Scientist: The target is a transthyretin-like family protein from Cylicocyclus nassatus: MLYFVLFTALIVSAGSHKITVKGKFHCGKSSNATVFMELSEKDVFVEDLLNWKLVSANGEFEIHGEDDEYFSIQPYLRIRHNCNEEQMEQFYDFGRRKGEEVVDMGDIELQREYQ

The starting antibody Fv, numbered sequentially along each chain, is: VH: EVQLLESGGGLVQPGGSLRLSCAVSGITVSDSYMNWVRQAPGKGLEWIGIIRNDGNTYYATWAKGRFTISRDNSKNTVYLQMNSLRAEDTAVYYCARPERDSYVSGGLALWGQGTLVTVSS VL: DIQMTQSPSSVSASVGDRVTITCQSSPSSSKVIYSWYQQKPGKAPKLLIYEAITLQSGVPSRFSGSGSGTDFTLTISSLQPEDFATYYCGGDDRSRRTATFGGGTKVEIK

Backbone model:
Amino acid sequence: MLYFVLFTALIVSAGSHKITVKGKFHCGKSSNATVFMELSEKDVFVEDLLNWKLVSANGEFEIHGEDDEYFSIQPYLRIRHNCNEEQMEQFYDFGRRKGEEVVDMGDIELQREYQ
Amino acid sequence: EVQLLESGGGLVQPGGSLRLSCAVSGITVSDSYMNWVRQAPGKGLEWIGIIRNDGNTYYATWAKGRFTISRDNSKNTVYLQMNSLRAEDTAVYYCARPERDSYVSGGLALWGQGTLVTVSS
Amino acid sequence: DIQMTQSPSSVSASVGDRVTITCQSSPSSSKVIYSWYQQKPGKAPKLLIYEAITLQSGVPSRFSGSGSGTDFTLTISSLQPEDFATYYCGGDDRSRRTATFGGGTKVEIK
Repeated sequence: MLYFVLFTALIVSAGSHKITVKGKFHCGKSSNATVFMELSEKDVFVEDLLNWKLVSANGEFEIHGEDDEYFSIQPYLRIRHNCNEEQMEQFYDFGRRKGEEVVDMGDIELQREYQ
Repeated sequence: EVQLLESGGGLVQPGGSLRLSCAVSGITVSDSYMNWVRQAPGKGLEWIGIIRNDGNTYYATWAKGRFTISRDNSKNTVYLQMNSLRAEDTAVYYCARPERDSYVSGGLALWGQGTLVTVSS
Repeated sequence: DIQMTQSPSSVSASVGDRVTITCQSSPSSSKVIYSWYQQKPGKAPKLLIYEAITLQSGVPSRFSGSGSGTDFTLTISSLQPEDFATYYCGGDDRSRRTATFGGGTKVEIK
């Protein structure tokens, strides 16, 4: 008795993974600064861009990403902004994720607390 | 200070081959994302391809099969092998890289002076 | 490969004018990160703006980037005589690990 499992070669994306990241940025009342958002996932040796977006530094944001991986994705969000009139960069690692996930980051203060 | 220096340009007949070099100083080439870009006389910029820090290469669709990027870590040098050259390949060829070796830095901050390749009978 | 459509192809302006150059990427499904370059005759390109909005070190603050979706803009808020040059947008398709340049915009000072 011989079993052939030849049909799995035609199913490329059984492990599609989706992530939505949302929250709200705060940069003080008078700021009109812009946030560069980059949603990426870690591969073993390289990083893949899932999505990117420009949003207001005062307002709600939502960024969606999707990738086809064998087991899971390791998503992270990088933001860059000049909320304090100085270029700043922040990283948020969401760990390993599978299937469809929503991450609510809540309220994010962009002003430097330590002046 | 990081410097990029292209060499190996010159006159070549149609159908010929040529290898360009990009000598890198001030950084280790195996830690870098190294790009090749060309510009035909009086024309715009045209991206050719990249060799990433992991050694993987990626190319513009028009360059695949004719152009190959490689590197020699012991010489701190990146190469562009060009085969089956045509008149439309006449251009100044630049090597270029981002200022930082971070994946997320984007933008080609550092350029060599370029080397001219002329494909003519 | 993505395509970068840059406009206008040329502009003639006076010192002090506001100059706007646009760049569109296609197809719209591509995840493209934008950069802007200046090139003067006989010289290699110079990076002005990377990651859509970030000013490269040493670039005057009269240069700025903006945009959304597939439409991006380089603005020179007050044109100076040294800004005579050709400008290119660059698109980095990080999901396919390739890049493309726009066709260029020649800025001439009256």

All effects on binding, like the structures behind them, are computed rather than measured.

What happens on changing heavy tyrosine 103 to phenylalanine?

Colleague: Predicted affinity is about the same, so the parent stays. In CDR-H3, the tyrosine rests against target Glu47, while phenylalanine only grazes it. The hydroxyl seems dispensable.

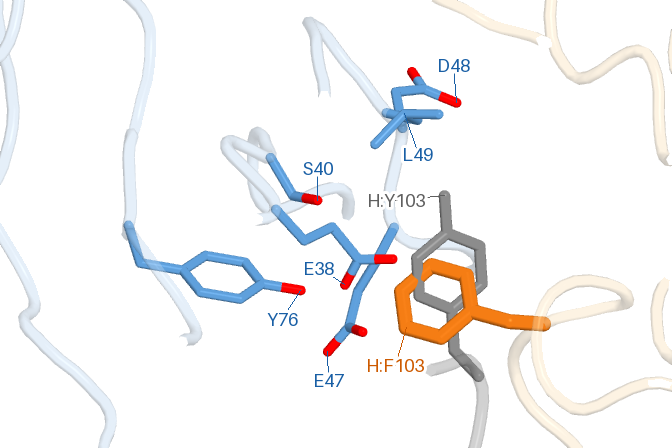
Heavy tyrosine 103 to phenylalanine near target Glu47, with the old side chain gray, the new one orange and target residues blue. Here and below, any dashes link polar atoms that lie close in one sampled model; the discussion ignores those that don't recur across predictions.

Scientist: And heavy tyrosine 103 to histidine?

Colleague: This mutant ranks higher and becomes the parent. Histidine also hardly reaches target Glu47, though light Lys31 gains contact with target Leu49. The contacts offer no clear explanation.

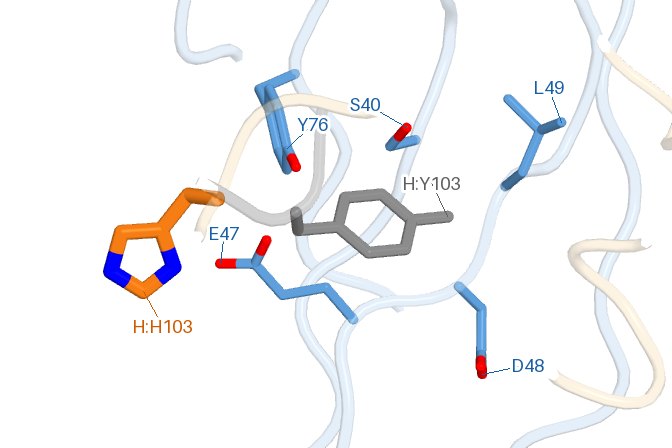
Heavy tyrosine 103 to histidine, with target Glu47, Asp48 and Leu49.

Scientist: What about light isoleucine 53 to leucine?

Colleague: That is predicted to weaken binding greatly, and we keep isoleucine. It lies in CDR-L2 against target Thr34, Phe36 and Leu54. The mutant has no reliably modelled position on the target, so the cause is uncertain.

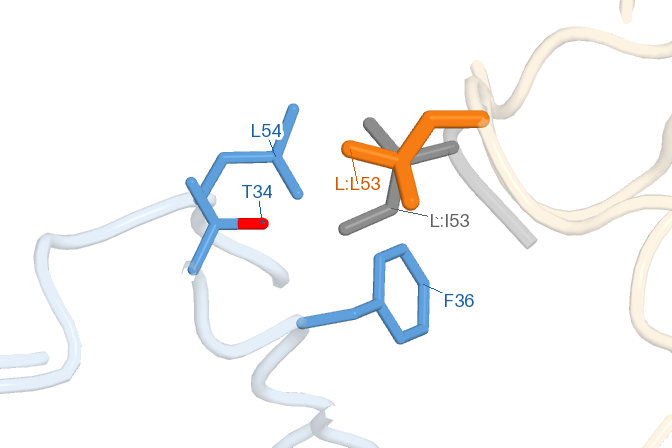
Light isoleucine 53 to leucine, with target Thr34, Phe36 and Leu54.

Scientist: Suppose we combine heavy histidine 103 to phenylalanine, light valine 32 to threonine and light arginine 97 to glycine.

Colleague: The combination is expected to hurt and is dropped. Heavy Phe103 makes no lasting contact, and light Thr32 preserves the backbone hydrogen bond to target Trp52. In CDR-L3, glycine gives up the arginine's salt bridge to target Asp48 and its contact with target Val46. That loss may matter, but it isn't isolated.

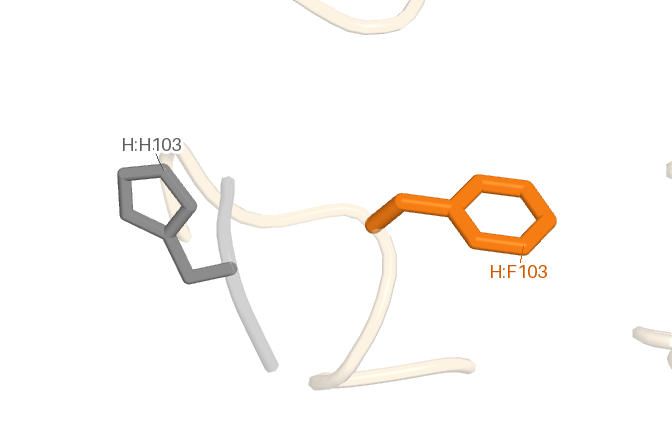
Heavy histidine 103 to phenylalanine, with the old binder laid onto the new pose and no target residue near enough to draw.

Scientist: How does light threonine 54 to tryptophan fare?

Colleague: Predicted affinity increases greatly, making this the parent. Threonine touches only target Arg80, whereas tryptophan reaches from CDR-L2 to target Phe36, Arg80, His81, Asn82 and Gln87. Light Tyr50 also gains a hydrogen bond to target Gln87. The broad indole ring probably buries more surface, and aromatic rings pair well with arginine.

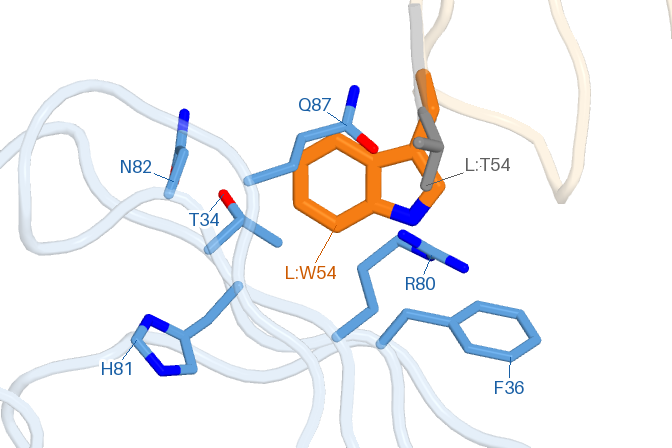
Light threonine 54 to tryptophan, with target Phe36, Arg80, His81, Asn82 and Gln87.

Scientist: Take these together: light serine 30 to leucine, tyrosine 50 to glutamine and isoleucine 53 to leucine.

Colleague: The mutant ranks lower, so the parent stands. Light position 30 loses its backbone hydrogen bond to target Trp52, and light 50 loses its bond to target Gln87. Light Leu53 touches target Phe36 instead of Leu54. The binder also shifts, forming new polar contacts but pulling light Lys31 off target Leu49 and Leu50. No single change can be blamed.

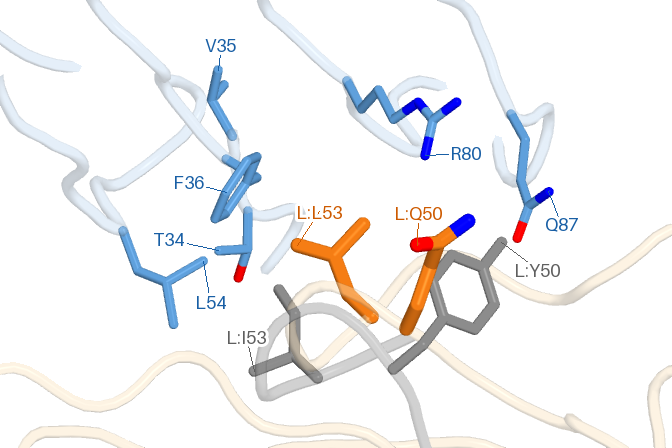
Light isoleucine 53 to leucine and tyrosine 50 to glutamine, with target Thr34, Phe36, Leu54, Arg80 and Gln87.

Scientist: What of light tyrosine 50 to glutamate, glutamate 51 to aspartate and alanine 52 to valine?

Colleague: Together they are predicted to stabilize the complex, and all three carry forward. Light Glu50, in the framework, trades the hydrogen bond for a salt bridge to target Arg80. The shorter light Asp51 keeps salt bridges to target Arg78 and Arg80 without crowding the like-charged target Glu38. Light Val52 touches target Leu54 as well as Trp52.

Nearby, light Leu55 gains a backbone hydrogen bond to target Gln87, and light Trp54 exchanges target Phe36, His81 and Asn82 for Met88. Better charge matching and fuller packing could both contribute.

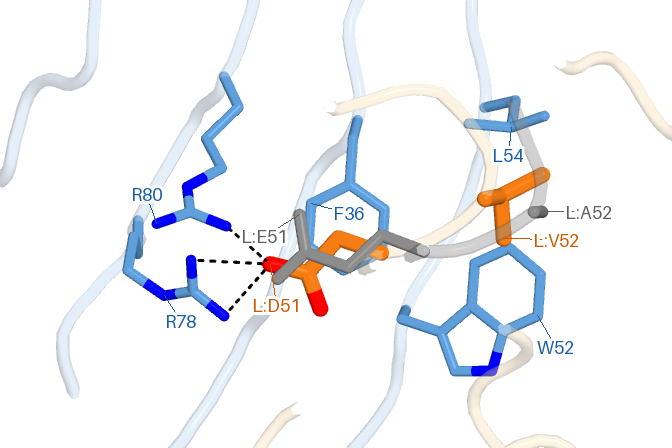
Light glutamate 51 to aspartate and alanine 52 to valine, with target Phe36, Trp52, Leu54, Arg78 and Arg80.

Scientist: What does light serine 30 to asparagine do?

Colleague: Predicted affinity holds steady, and serine stays. This CDR-L1 position retains its backbone bond to target Trp52 and adds a hydrogen bond and packing with target Asn51. The new bond may merely replace one to water.

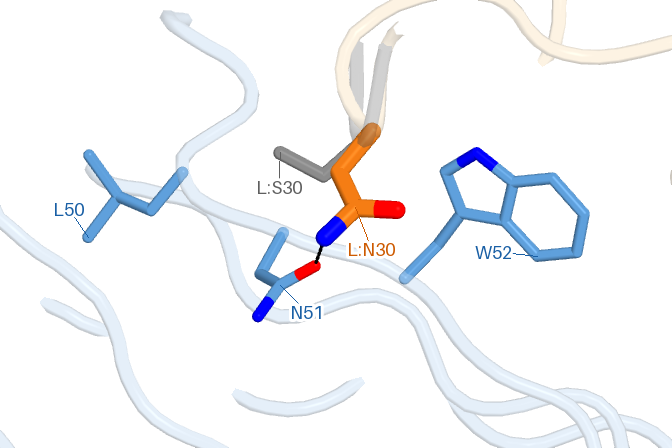
Light serine 30 to asparagine, with target Leu50, Asn51 and Trp52.

Scientist: And light serine 30 to asparagine along with lysine 31 to phenylalanine and isoleucine 33 to valine?

Colleague: That ranks level with the parent, which remains. Light Asn30 keeps the backbone bond, and light Phe31 covers target Leu49 and Leu50 as lysine does. The smaller light Val33 holds target Phe36 and Trp52 but loses Leu49, while light Ile53 slips off target Leu54.

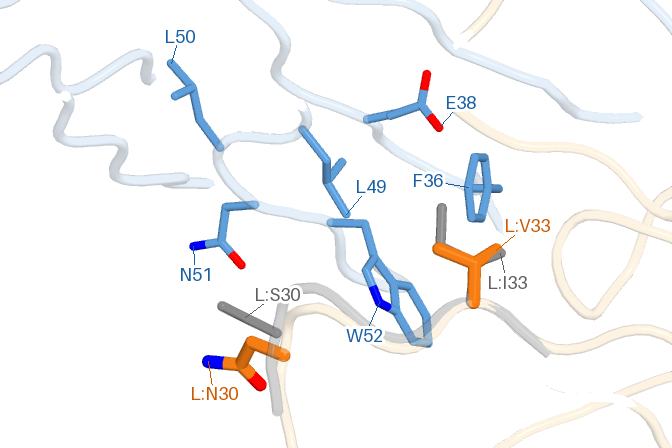
Light isoleucine 33 to valine and serine 30 to asparagine, with target Phe36, Leu49, Asn51 and Trp52.

Scientist: How about light lysine 31 to phenylalanine alone?

Colleague: It is expected neither to help nor to hurt, so lysine stays. Both side chains lie against target Leu49 and Leu50, and light Ile53 again loses target Leu54. Lysine's hydrocarbon stem apparently serves as well as a ring.

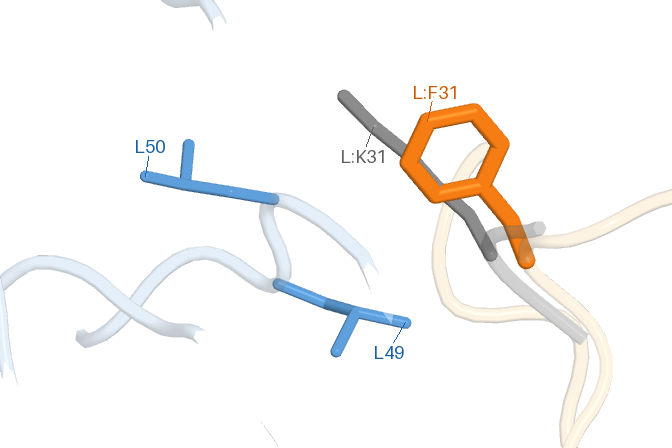
Light lysine 31 to phenylalanine, with target Leu49 and Leu50.

Scientist: What follows from light aspartate 51 to lysine?

Colleague: Predicted affinity decreases sharply, and the change is discarded. Lysine finds a salt bridge to target Glu38, but forfeits those to target Arg78 and Arg80 and puts positive charge beside the latter. Light Lys31 also leaves target Leu49 and Leu50. The arginines seem to dictate which charge belongs here.

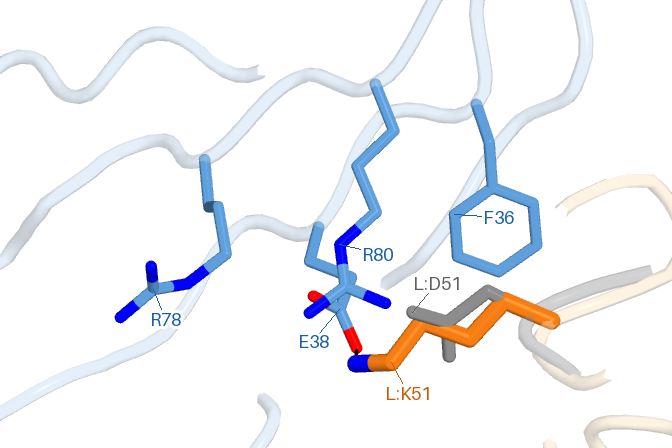
Light aspartate 51 to lysine, with target Phe36, Glu38, Arg78 and Arg80.

Scientist: And light aspartate 51 to methionine?

Colleague: It is predicted to destabilize the complex severely, so aspartate remains. Methionine still touches target Phe36 and Arg80, but the salt bridges vanish, along with some neighboring packing. Since a neutral residue also ranks far lower, the negative charge itself probably matters.

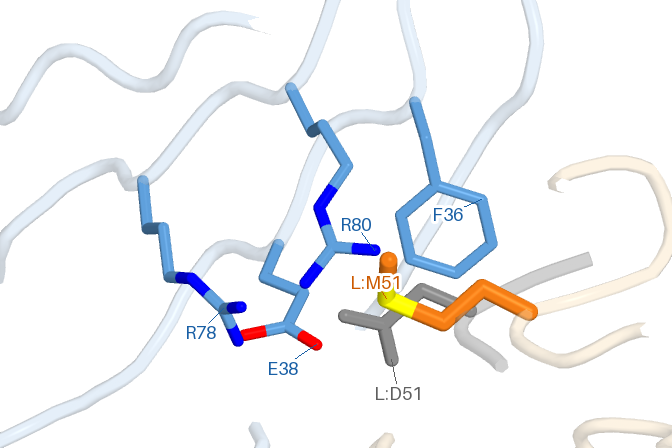
Light aspartate 51 to methionine, with target Phe36, Arg78 and Arg80.

Scientist: What if we take light tryptophan 54 back to threonine?

Colleague: That is predicted to weaken binding, and tryptophan stays. Threonine reaches target Arg80 and Gln87 but not Met88. The backbone bonds from light Ser30 to target Trp52 and light Leu55 to target Gln87 disappear too, suggesting that the ring helps seat both loops.

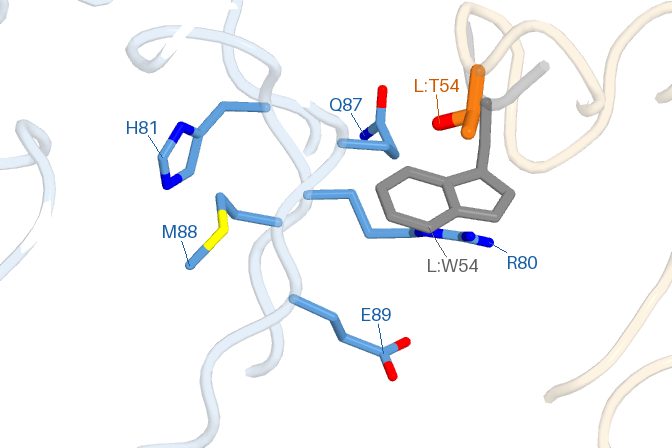
Light tryptophan 54 to threonine, with target Arg80, Gln87 and Met88.

Scientist: And light tryptophan 54 to lysine?

Colleague: This mutant ranks far lower and is set aside. It likewise loses target Met88 and the light Leu55 backbone bond, and it brings a positive charge next to target Arg80. Repulsion plausibly adds to the cost of removing the ring.

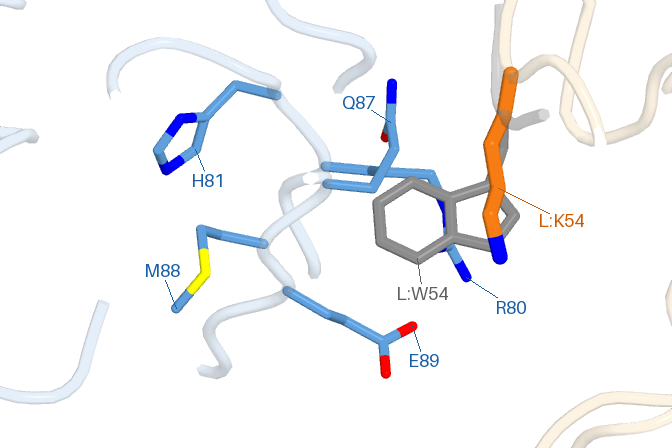
Light tryptophan 54 to lysine, with target Arg80, Gln87 and Met88.

Scientist: Consider light valine 52 to alanine, isoleucine 53 to valine and leucine 55 to tryptophan.

Colleague: They are expected to hurt considerably, and none is kept. Light Ala52 still touches target Trp52 and Leu54, but light Val53 loses target Thr34 and Phe36. Light Trp55 retains the backbone bond and adds packing on target Asn82 and Gln87. Thinner hydrophobic packing may be responsible, though these effects can't be separated.

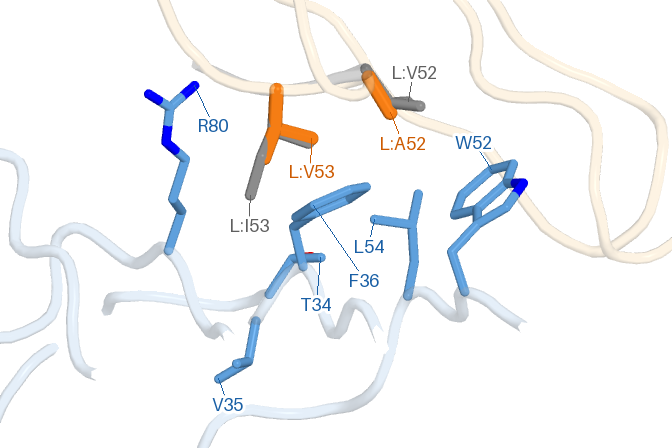
Light isoleucine 53 to valine and valine 52 to alanine, with target Thr34, Phe36, Trp52 and Leu54.

Scientist: What about heavy arginine 100 to lysine with light isoleucine 53 to tryptophan and tryptophan 54 to glutamine?

Colleague: Predicted affinity decreases steeply, so the parent holds. Heavy Arg100, in CDR-H3, forms a salt bridge with target Glu89 despite sitting near target Arg80; lysine makes no stable contact. Light Trp53 keeps isoleucine's partners, while light Gln54 replaces the ring's packing with a hydrogen bond to target Gln87. Light Asp51 also loses target Arg78. Removing light Trp54 is a likely contributor, given the single changes there.

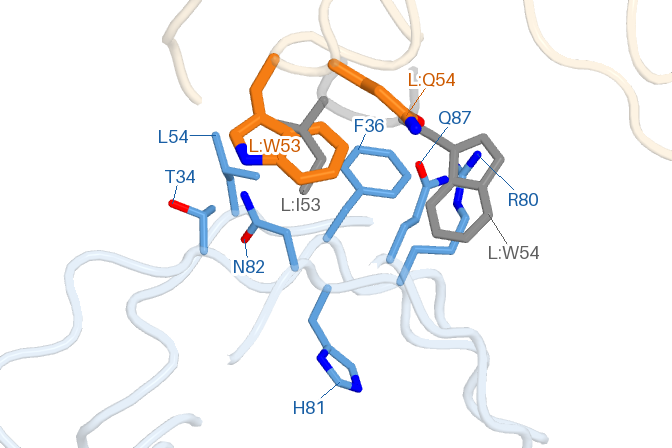
Light isoleucine 53 to tryptophan and tryptophan 54 to glutamine, with target Thr34, Phe36, Leu54, Arg80 and Gln87.

Scientist: And light isoleucine 53 to methionine?

Colleague: Predicted binding is essentially unchanged, and isoleucine stays. Methionine keeps target Phe36 and Leu54, trading Thr34 for His81 and Asn82. Its flexible chain may adapt where leucine's fork cannot.

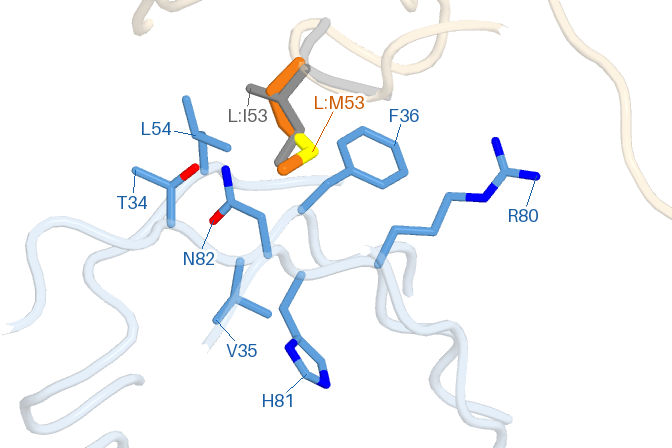
Light isoleucine 53 to methionine, with target Thr34, Phe36, Leu54, His81 and Asn82.

Scientist: Which design ranks highest overall?

Colleague: The current parent, with heavy His103 and light Glu50, Asp51, Val52 and Trp54. It ranks far above the start, and its interface is predicted with confidence: VH: EVQLLESGGGLVQPGGSLRLSCAVSGITVSDSYMNWVRQAPGKGLEWIGIIRNDGNTYYATWAKGRFTISRDNSKNTVYLQMNSLRAEDTAVYYCARPERDSHVSGGLALWGQGTLVTVSS VL: DIQMTQSPSSVSASVGDRVTITCQSSPSSSKVIYSWYQQKPGKAPKLLIEDVIWLQSGVPSRFSGSGSGTDFTLTISSLQPEDFATYYCGGDDRSRRTATFGGGTKVEIK

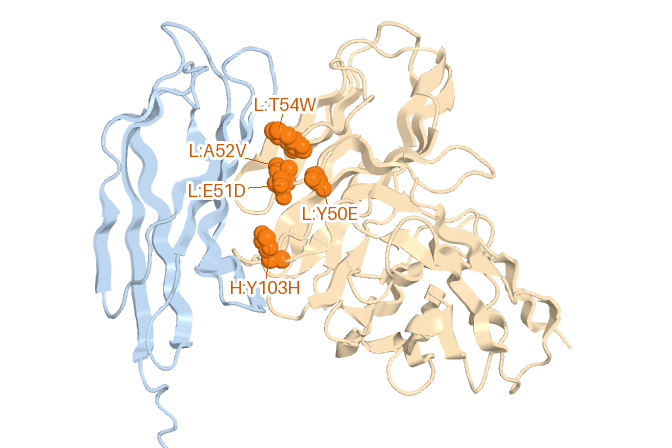
The final complex, with the target pale blue, the binder pale orange and side chains differing from the start as orange spheres.

Scientist: So what does this target want from a binder?

Colleague: The predictions favor an interface carried mainly by the light chain. Light 51 needs an acid facing target Arg78 and Arg80, with light Glu50 alongside. Light 54 prefers tryptophan against target Arg80, Gln87 and Met88. Hydrophobic residues at light 33, 52 and 53 cover the patch around target Phe36, Trp52 and Leu54, with isoleucine or methionine at 53.

Light 30 tolerates asparagine and light 31 phenylalanine. Histidine is favored at heavy 103, for unclear reasons. The salt bridges of light Arg97 and heavy Arg100 look worth keeping, though neither is changed alone. The predictions argue against positive charge at light 51 or 54, losing the acid at 51, shrinking 54, or placing leucine at 53.